# Fitting a minibinder to the uromodulin-like 1 SEA domain

Exposed β-strands pose an awkward problem: a binder must bury nonpolar surface while finding partners for the polar groups it takes away from water. This site on the SEA domain of mouse uromodulin-like 1 mixes small and aromatic residues with amides and charges of both signs.

Target sequence: VAQKLAGNVRITSMQYSESFLNTSSREHREFVELFFRTVRDSLPATLRQHMDAGRIRVDIINITNGSIVVEFNLLMTADLDVREVSAGFLNALQNTSMLEVVRGKTFMQDYNE

Starting binder sequence: MSEIERLVEIAAGKREEIFGPENSDDERYFRFKVHVNKRLGRRLPEALIERAFERAKAIAAAQ

The starting design, a helical minibinder of 63 residues, could not be placed reliably on the target. Each step mutated the best design so far, called the reference, and was compared with it. All structures and binding effects here were computed, and would need experiments to confirm them.

## Helix 2 and the following loop

Step 1 combined aspartate 26 to tryptophan, arginine 31 to leucine and lysine 33 to histidine, all in the binder's helix 2, and was predicted to weaken binding. Neither design had a dependable pose, so no contact could explain the cost of removing these charges.

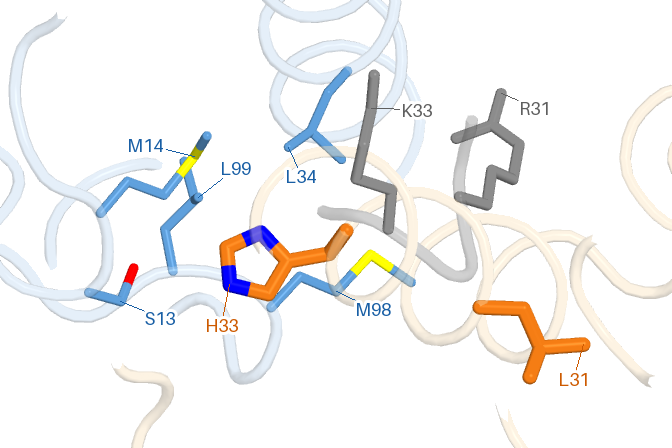
Arginine 31 to leucine and lysine 33 to histidine, with the old binder overlaid on the new pose, old side chains gray, new ones orange, and target residues including Met14, Leu34 and Met98 blue. Throughout, dashed lines are the polar contacts of just the one model drawn; some don't hold up in repeat predictions, and the text doesn't count them.

In step 2, glutamate 27 to alanine in helix 2 and arginine 43 to lysine in the following loop gave a poorer predicted binder. Its placement was also uncertain, leaving the cause unknown, and the starting design remained the reference.

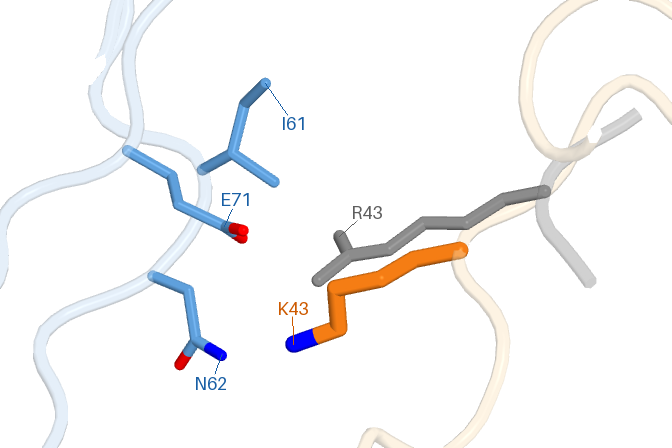
Arginine 43 to lysine, with target Ile61, Asn62 and Glu71.

Step 3, aspartate 26 to glutamate, was predicted to strengthen binding slightly. A defined pose emerged, in which binder Glu26 formed salt bridges with target Arg10 and Lys105 and rested against Lys105 and Phe107. The extra methylene may have let the carboxylate reach this basic pair more easily. This design became the reference.

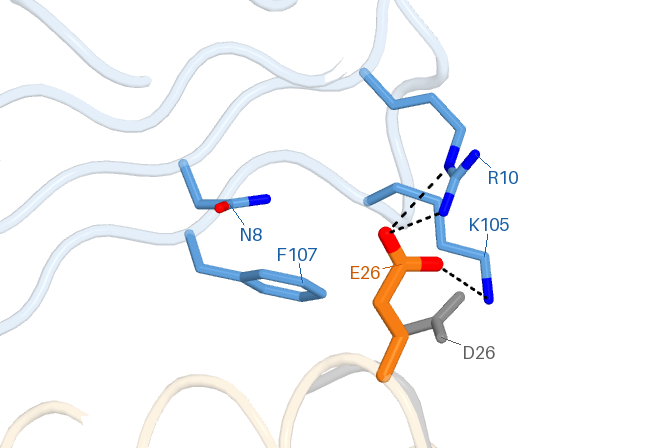
Aspartate 26 to glutamate, with target Arg10, Lys105 and Phe107.

Lysine 33 to arginine, in step 4, was predicted to be neutral. Binder Arg33 kept the lysine's salt bridge to target Glu71, packed against that residue and added a hydrogen bond to target Asn8. Meanwhile binder Lys14 lost its hydrogen bond to the backbone of target Glu113, perhaps offsetting the gain. Lysine was retained.

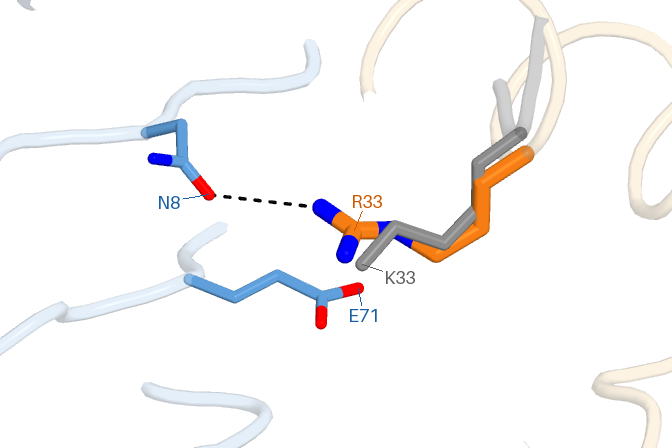
Lysine 33 to arginine, with target Asn8 and Glu71.

## The target's strands and C-terminal tail

Step 5 introduced phenylalanine 30 to aspartate and lysine 38 to methionine in helix 2, with arginine 43 to histidine, and predicted affinity was lower. In the reference, binder Phe30 lay across target Ala6, Gly7, Asn8, Phe107, Met108 and Gln109. Binder Lys38 hydrogen-bonded to the backbone of target Tyr111, Asn112 and Glu113, while binder Arg43 touched target Ile61 and paired with Glu71. The variant had no reliable placement. Burying a carboxylate where the ring had been would probably be costly, but any of the mutations could have contributed.

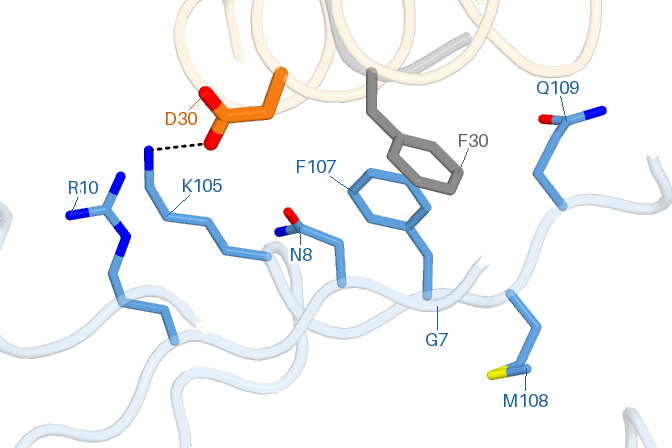
Phenylalanine 30 to aspartate, with target residues including Gly7, Asn8 and Phe107.

The modelled interaction got weaker in step 6, with glutamate 26 to tryptophan and arginine 43 to asparagine. These removed the charges that had paired with target Arg10 and Lys105 at one spot and Glu71 at another. The pose became uncertain, suggesting that one or both pairings had helped to orient the binder.

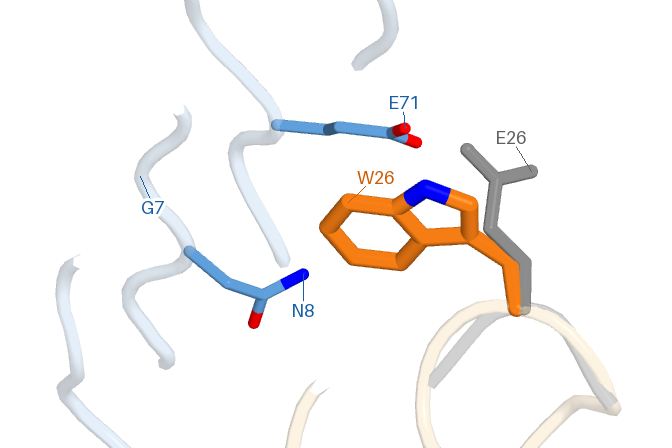
Glutamate 26 to tryptophan, with the old binder overlaid on the new pose beside target Gly7, Asn8 and Glu71.

Step 7 joined valine 34 to phenylalanine and lysine 38 to asparagine in helix 2 with glutamate 46 to histidine in helix 3, and was predicted to be deleterious. Binder Val34 had nestled against target Ala6, Gln109 and Tyr111, where a ring may have been too bulky, and asparagine may have been too short to reach the target's tail. Binder Glu46 had sat near the like-charged target Glu71, but with no trustworthy pose, any relief from removing it could not be assessed.

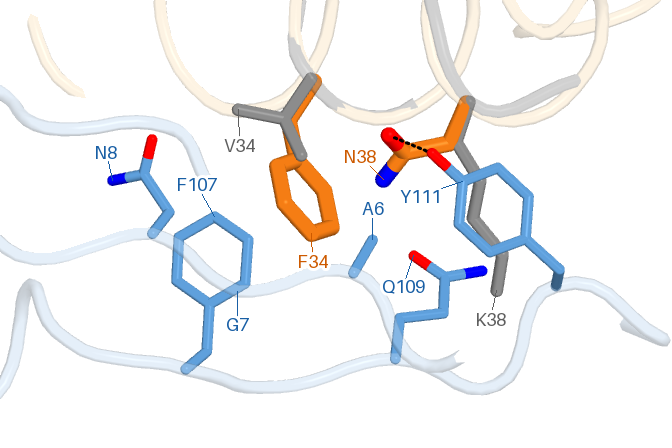
Valine 34 to phenylalanine and lysine 38 to asparagine, with the old binder overlaid on the new pose near target Ala6, Gln109 and Tyr111.

In step 8, glutamate 17 to valine in helix 1 and valine 36 to leucine in helix 2 left predicted affinity about the same. Binder Glu17 had hydrogen-bonded to target Gln109 while lying near the negative Glu113. Val17 made no lasting contact, nor did either residue at binder position 36. Hydrogen bonds from binder Lys14 and Lys38 to the backbones of target Glu113 and Tyr111, respectively, also disappeared. Reduced repulsion may have balanced these losses, and neither mutation was kept.

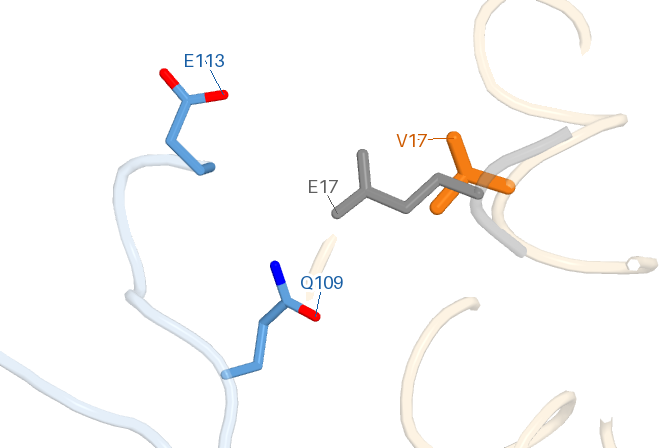
Glutamate 17 to valine, with target Gln109 and Glu113.

## Around target Phe107

Phenylalanine 30 to tyrosine, alone in step 9, was predicted to weaken binding. One added hydroxyl was enough to leave the pose unresolved. The phenyl ring had covered the small target residues Ala6 and Gly7, beside Phe107, and that spot may have offered a polar group neither room nor a partner.

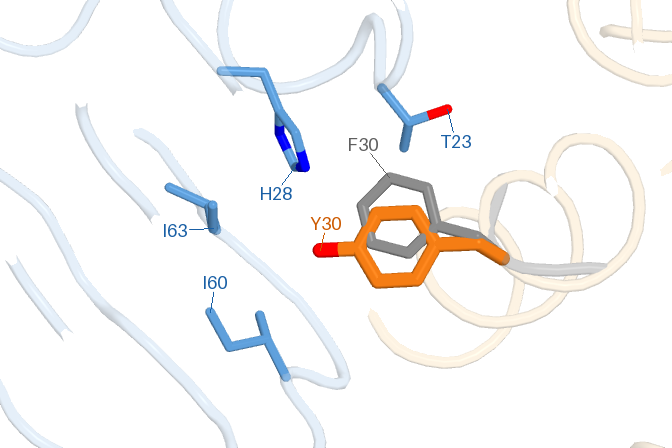
Phenylalanine 30 to tyrosine, with the old binder overlaid on the new pose beside target Thr23, His28, Ile60 and Ile63.

Step 10, glutamate 27 to methionine, produced a poorer predicted binder. Binder Glu27 had leaned on target Phe107, whereas the variant could not be placed with confidence. Methionine ordinarily suits an aromatic neighbour, so that contact did not explain the result.

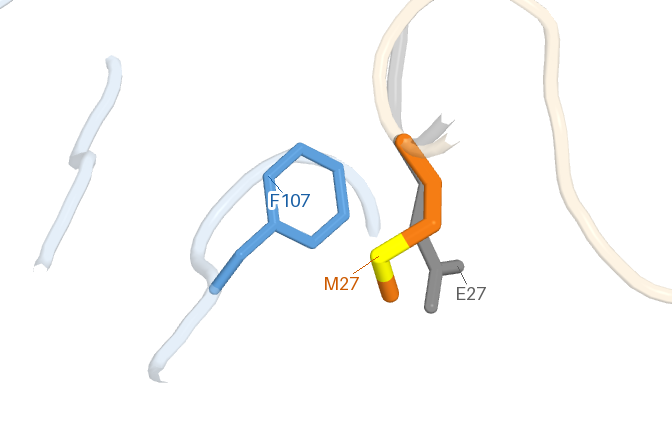
Glutamate 27 to methionine, with target Phe107.

Step 11 made three mutations in helix 2, glutamate 26 to aspartate, tyrosine 29 to phenylalanine and histidine 35 to phenylalanine, which together were predicted to be neutral. Binder Asp26 kept the packing and the salt bridges to target Arg10 and Lys105, so the shorter acid could serve in this setting. Binder positions 29 and 35 had no persistent contact before or after. Elsewhere, binder Val34 lost target Ala6, binder Lys14 lost target Glu113, and binder Lys38 rearranged its hydrogen bonding with target Tyr111. The reference was unchanged.

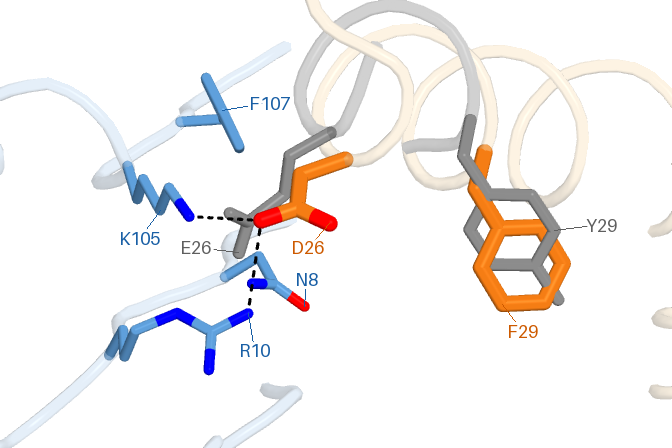
Glutamate 26 to aspartate and tyrosine 29 to phenylalanine, with target Arg10, Lys105 and Phe107.

## Around target Tyr111 and Glu113

Step 12 combined asparagine 37 to aspartate and lysine 38 to arginine in helix 2 with alanine 60 to glutamate in helix 3, and predicted affinity was far higher. Like the lysine, binder Arg38 lay against target Tyr111 and Asn112, but of the hydrogen bonds to the tail's backbone it kept only that to Tyr111. Binder residue 37 merely grazed Tyr111 in both designs, and residue 60 made no stable contact. The contacts did not account for so large a gain, and no single mutation could be credited. All three entered the reference.

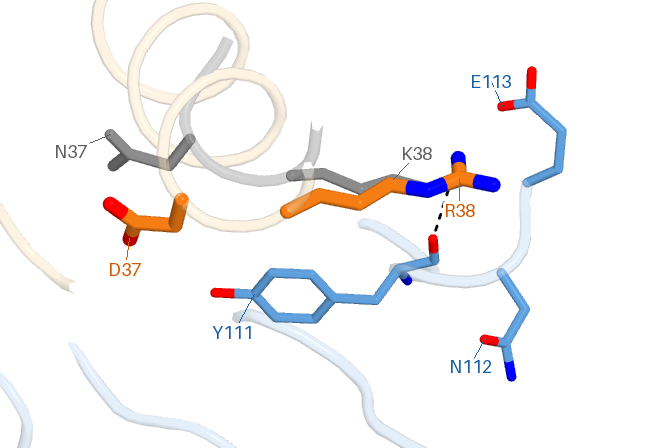
Lysine 38 to arginine and asparagine 37 to aspartate, with target Tyr111, Asn112 and Glu113.

With arginine 31 to leucine, arginine 38 to tyrosine and glutamate 46 to tyrosine in step 13, the modelled interaction got much weaker. Binder Arg31 had hydrogen-bonded to target Gln109 and the backbone of Met108, and binder Arg38 to the backbone of target Tyr111. No credible pose remained, possibly because these long hydrogen-bond donors were gone.

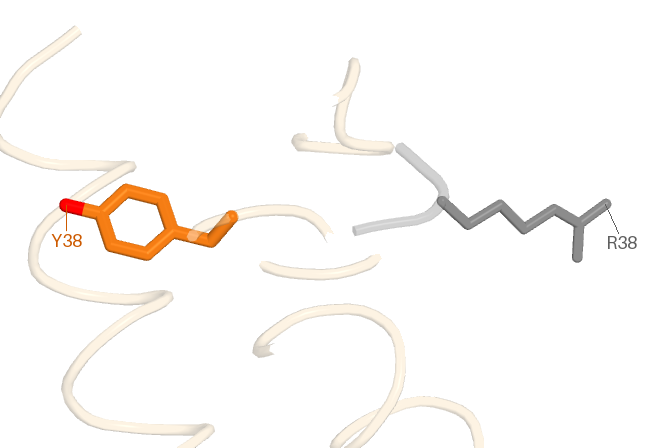
Arginine 38 to tyrosine, with the old binder overlaid on the new pose and no target residue within drawing range.

Step 14, comprising glutamate 27 to alanine, phenylalanine 30 to tyrosine and valine 34 to arginine, was predicted to be strongly deleterious. The original residues had formed a stripe along helix 2 that covered the target from Phe107 to Tyr111, and the variant lacked a settled position. Tyrosine at binder position 30 had already fared poorly alone, and a long, charged residue at 34 may have added to the mismatch.

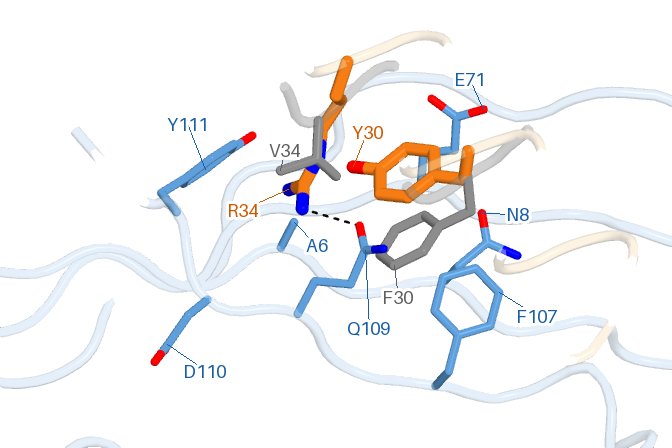
Phenylalanine 30 to tyrosine and valine 34 to arginine, with target residues including Ala6, Phe107 and Tyr111.

In step 15, glutamate 17 to leucine in helix 1 and isoleucine 59 to valine in helix 3 gave a better predicted binder. Binder Leu17 packed against target Glu113, replacing a close approach between like charges, while residue 59 had no regular contact in either form. Binder Val34 lost its contact with target Gln109, and binder Arg38 now bonded to target Tyr111 through its own backbone. Trading repulsion for packing was a plausible cause, although leucine was not tested alone. Both mutations were carried forward.

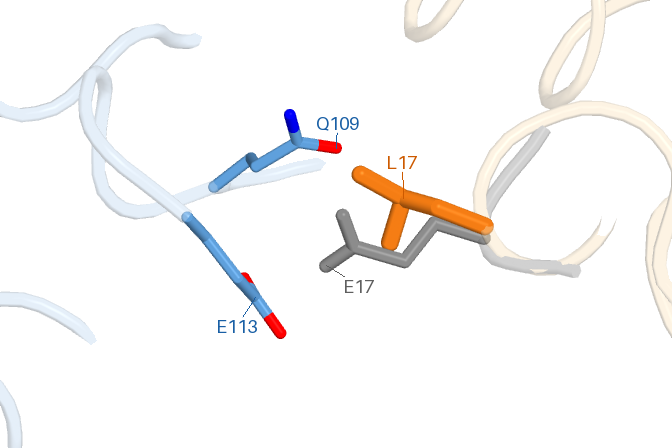
Glutamate 17 to leucine, with target Gln109 and Glu113.

## The binding face of helices 1 and 2

Step 16 brought together leucine 17 to asparagine, glutamate 26 to glutamine and aspartate 37 to tryptophan, and was predicted to weaken binding greatly. The binder could no longer be positioned reliably. Glutamine lacked the charge for salt bridges to target Arg10 and Lys105, though losing the leucine beside target Glu113 or adding bulk near Tyr111 could also have mattered.

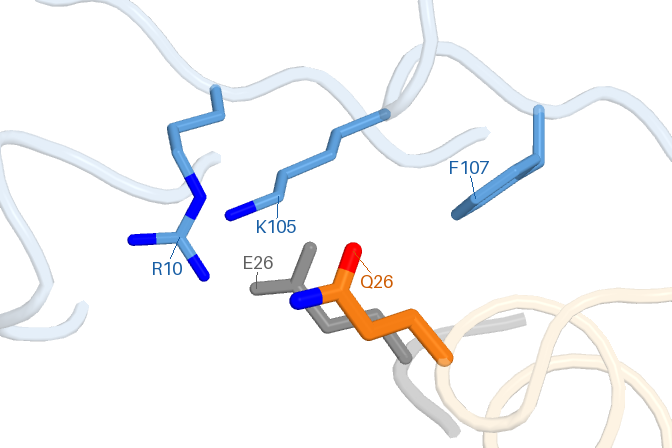
Glutamate 26 to glutamine, with target Arg10, Lys105 and Phe107.

After leucine 17 to arginine, lysine 33 to tyrosine and valine 34 to methionine in step 17, predicted affinity was far lower. Arginine might have complemented target Glu113, but no dependable pose supported that idea. Tyrosine could not reproduce the salt bridge from binder Lys33 to target Glu71, and methionine may have crowded the valine's place against target Ala6 and Tyr111.

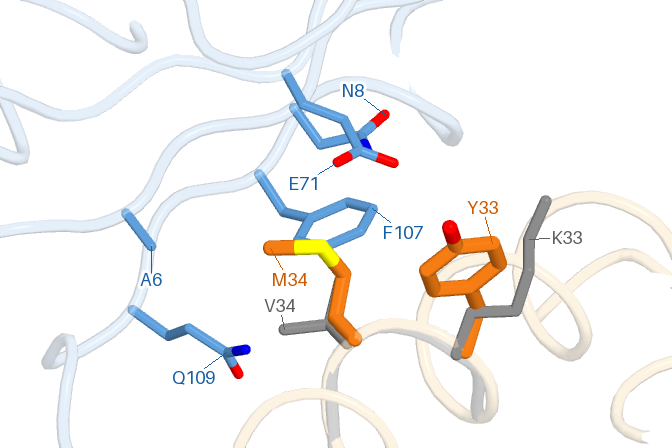
Valine 34 to methionine and lysine 33 to tyrosine, with the old binder overlaid on the new pose near target Ala6, Asn8 and Glu71.

Step 18 tried leucine 17 to valine, glutamate 26 to aspartate and valine 34 to isoleucine, and the modelled interaction got much weaker. Binder Val17 no longer held target Glu113, and binder Asp26 kept its packing but lost the salt bridges. Binder Ile34 preserved the valine's contacts. New hydrogen bonds from binder Asp37 and Arg38 to the target's tail did not compensate, nor did the separation of binder Glu46 from target Glu71. Shortening residues 17 and 26 probably contributed, although aspartate had kept its bridges in step 11.

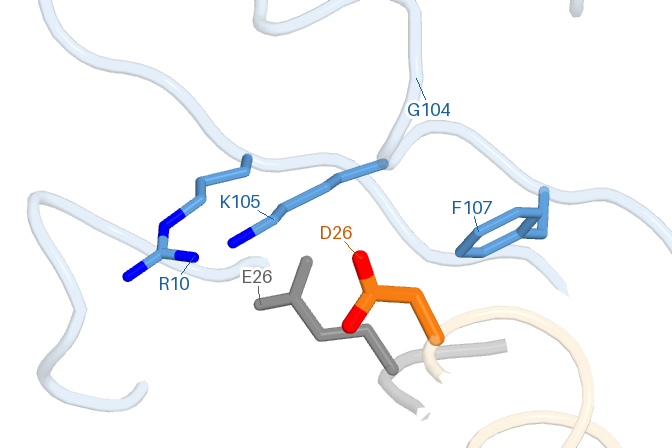
Glutamate 26 to aspartate, with target Arg10, Gly104, Lys105 and Phe107.

## The whole interface

The best design came from step 15 and was a far better predicted binder than the start, with moderate confidence in its modelled interface. It carried the new residues Leu17, Glu26, Asp37, Arg38, Val59 and Glu60.

Final binder sequence: MSEIERLVEIAAGKRELIFGPENSDEERYFRFKVHVDRRLGRRLPEALIERAFERAKAVEAAQ

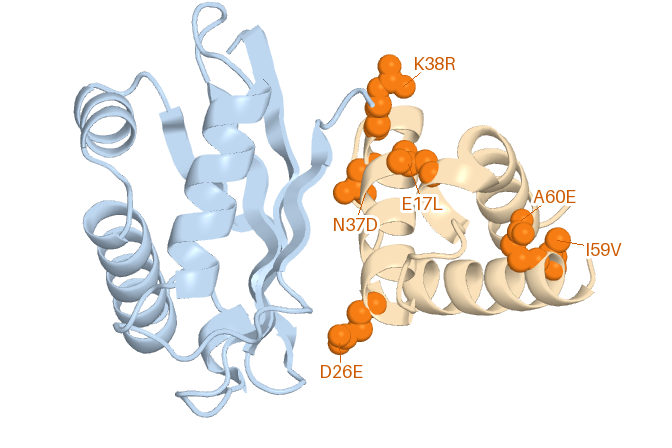
The final complex, with the target pale blue, the binder pale orange and side chains that differ from the start as orange spheres.

The predictions favored an interface carried by binder helix 2, with phenylalanine at 30 over the target's strands and a compact valine at 34 against target Ala6 and Tyr111. Around this centre they favored complementary charges: an acid at binder position 26, most dependably glutamate, for target Arg10 and Lys105, and basic residues at binder positions 33 and 43 for target Glu71. The best design also placed binder Glu27 against target Phe107, binder Arg31 at target Gln109, and binder Arg38 and Leu17 along the target's tail.

The clearest things to avoid were tyrosine at binder position 30 and methionine at 27, each predicted to be deleterious alone. With less certainty, because the mutations came in groups, the predictions also argued against bulky residues at 34 and against removing the charges at 26, 31, 33, 38 or 43.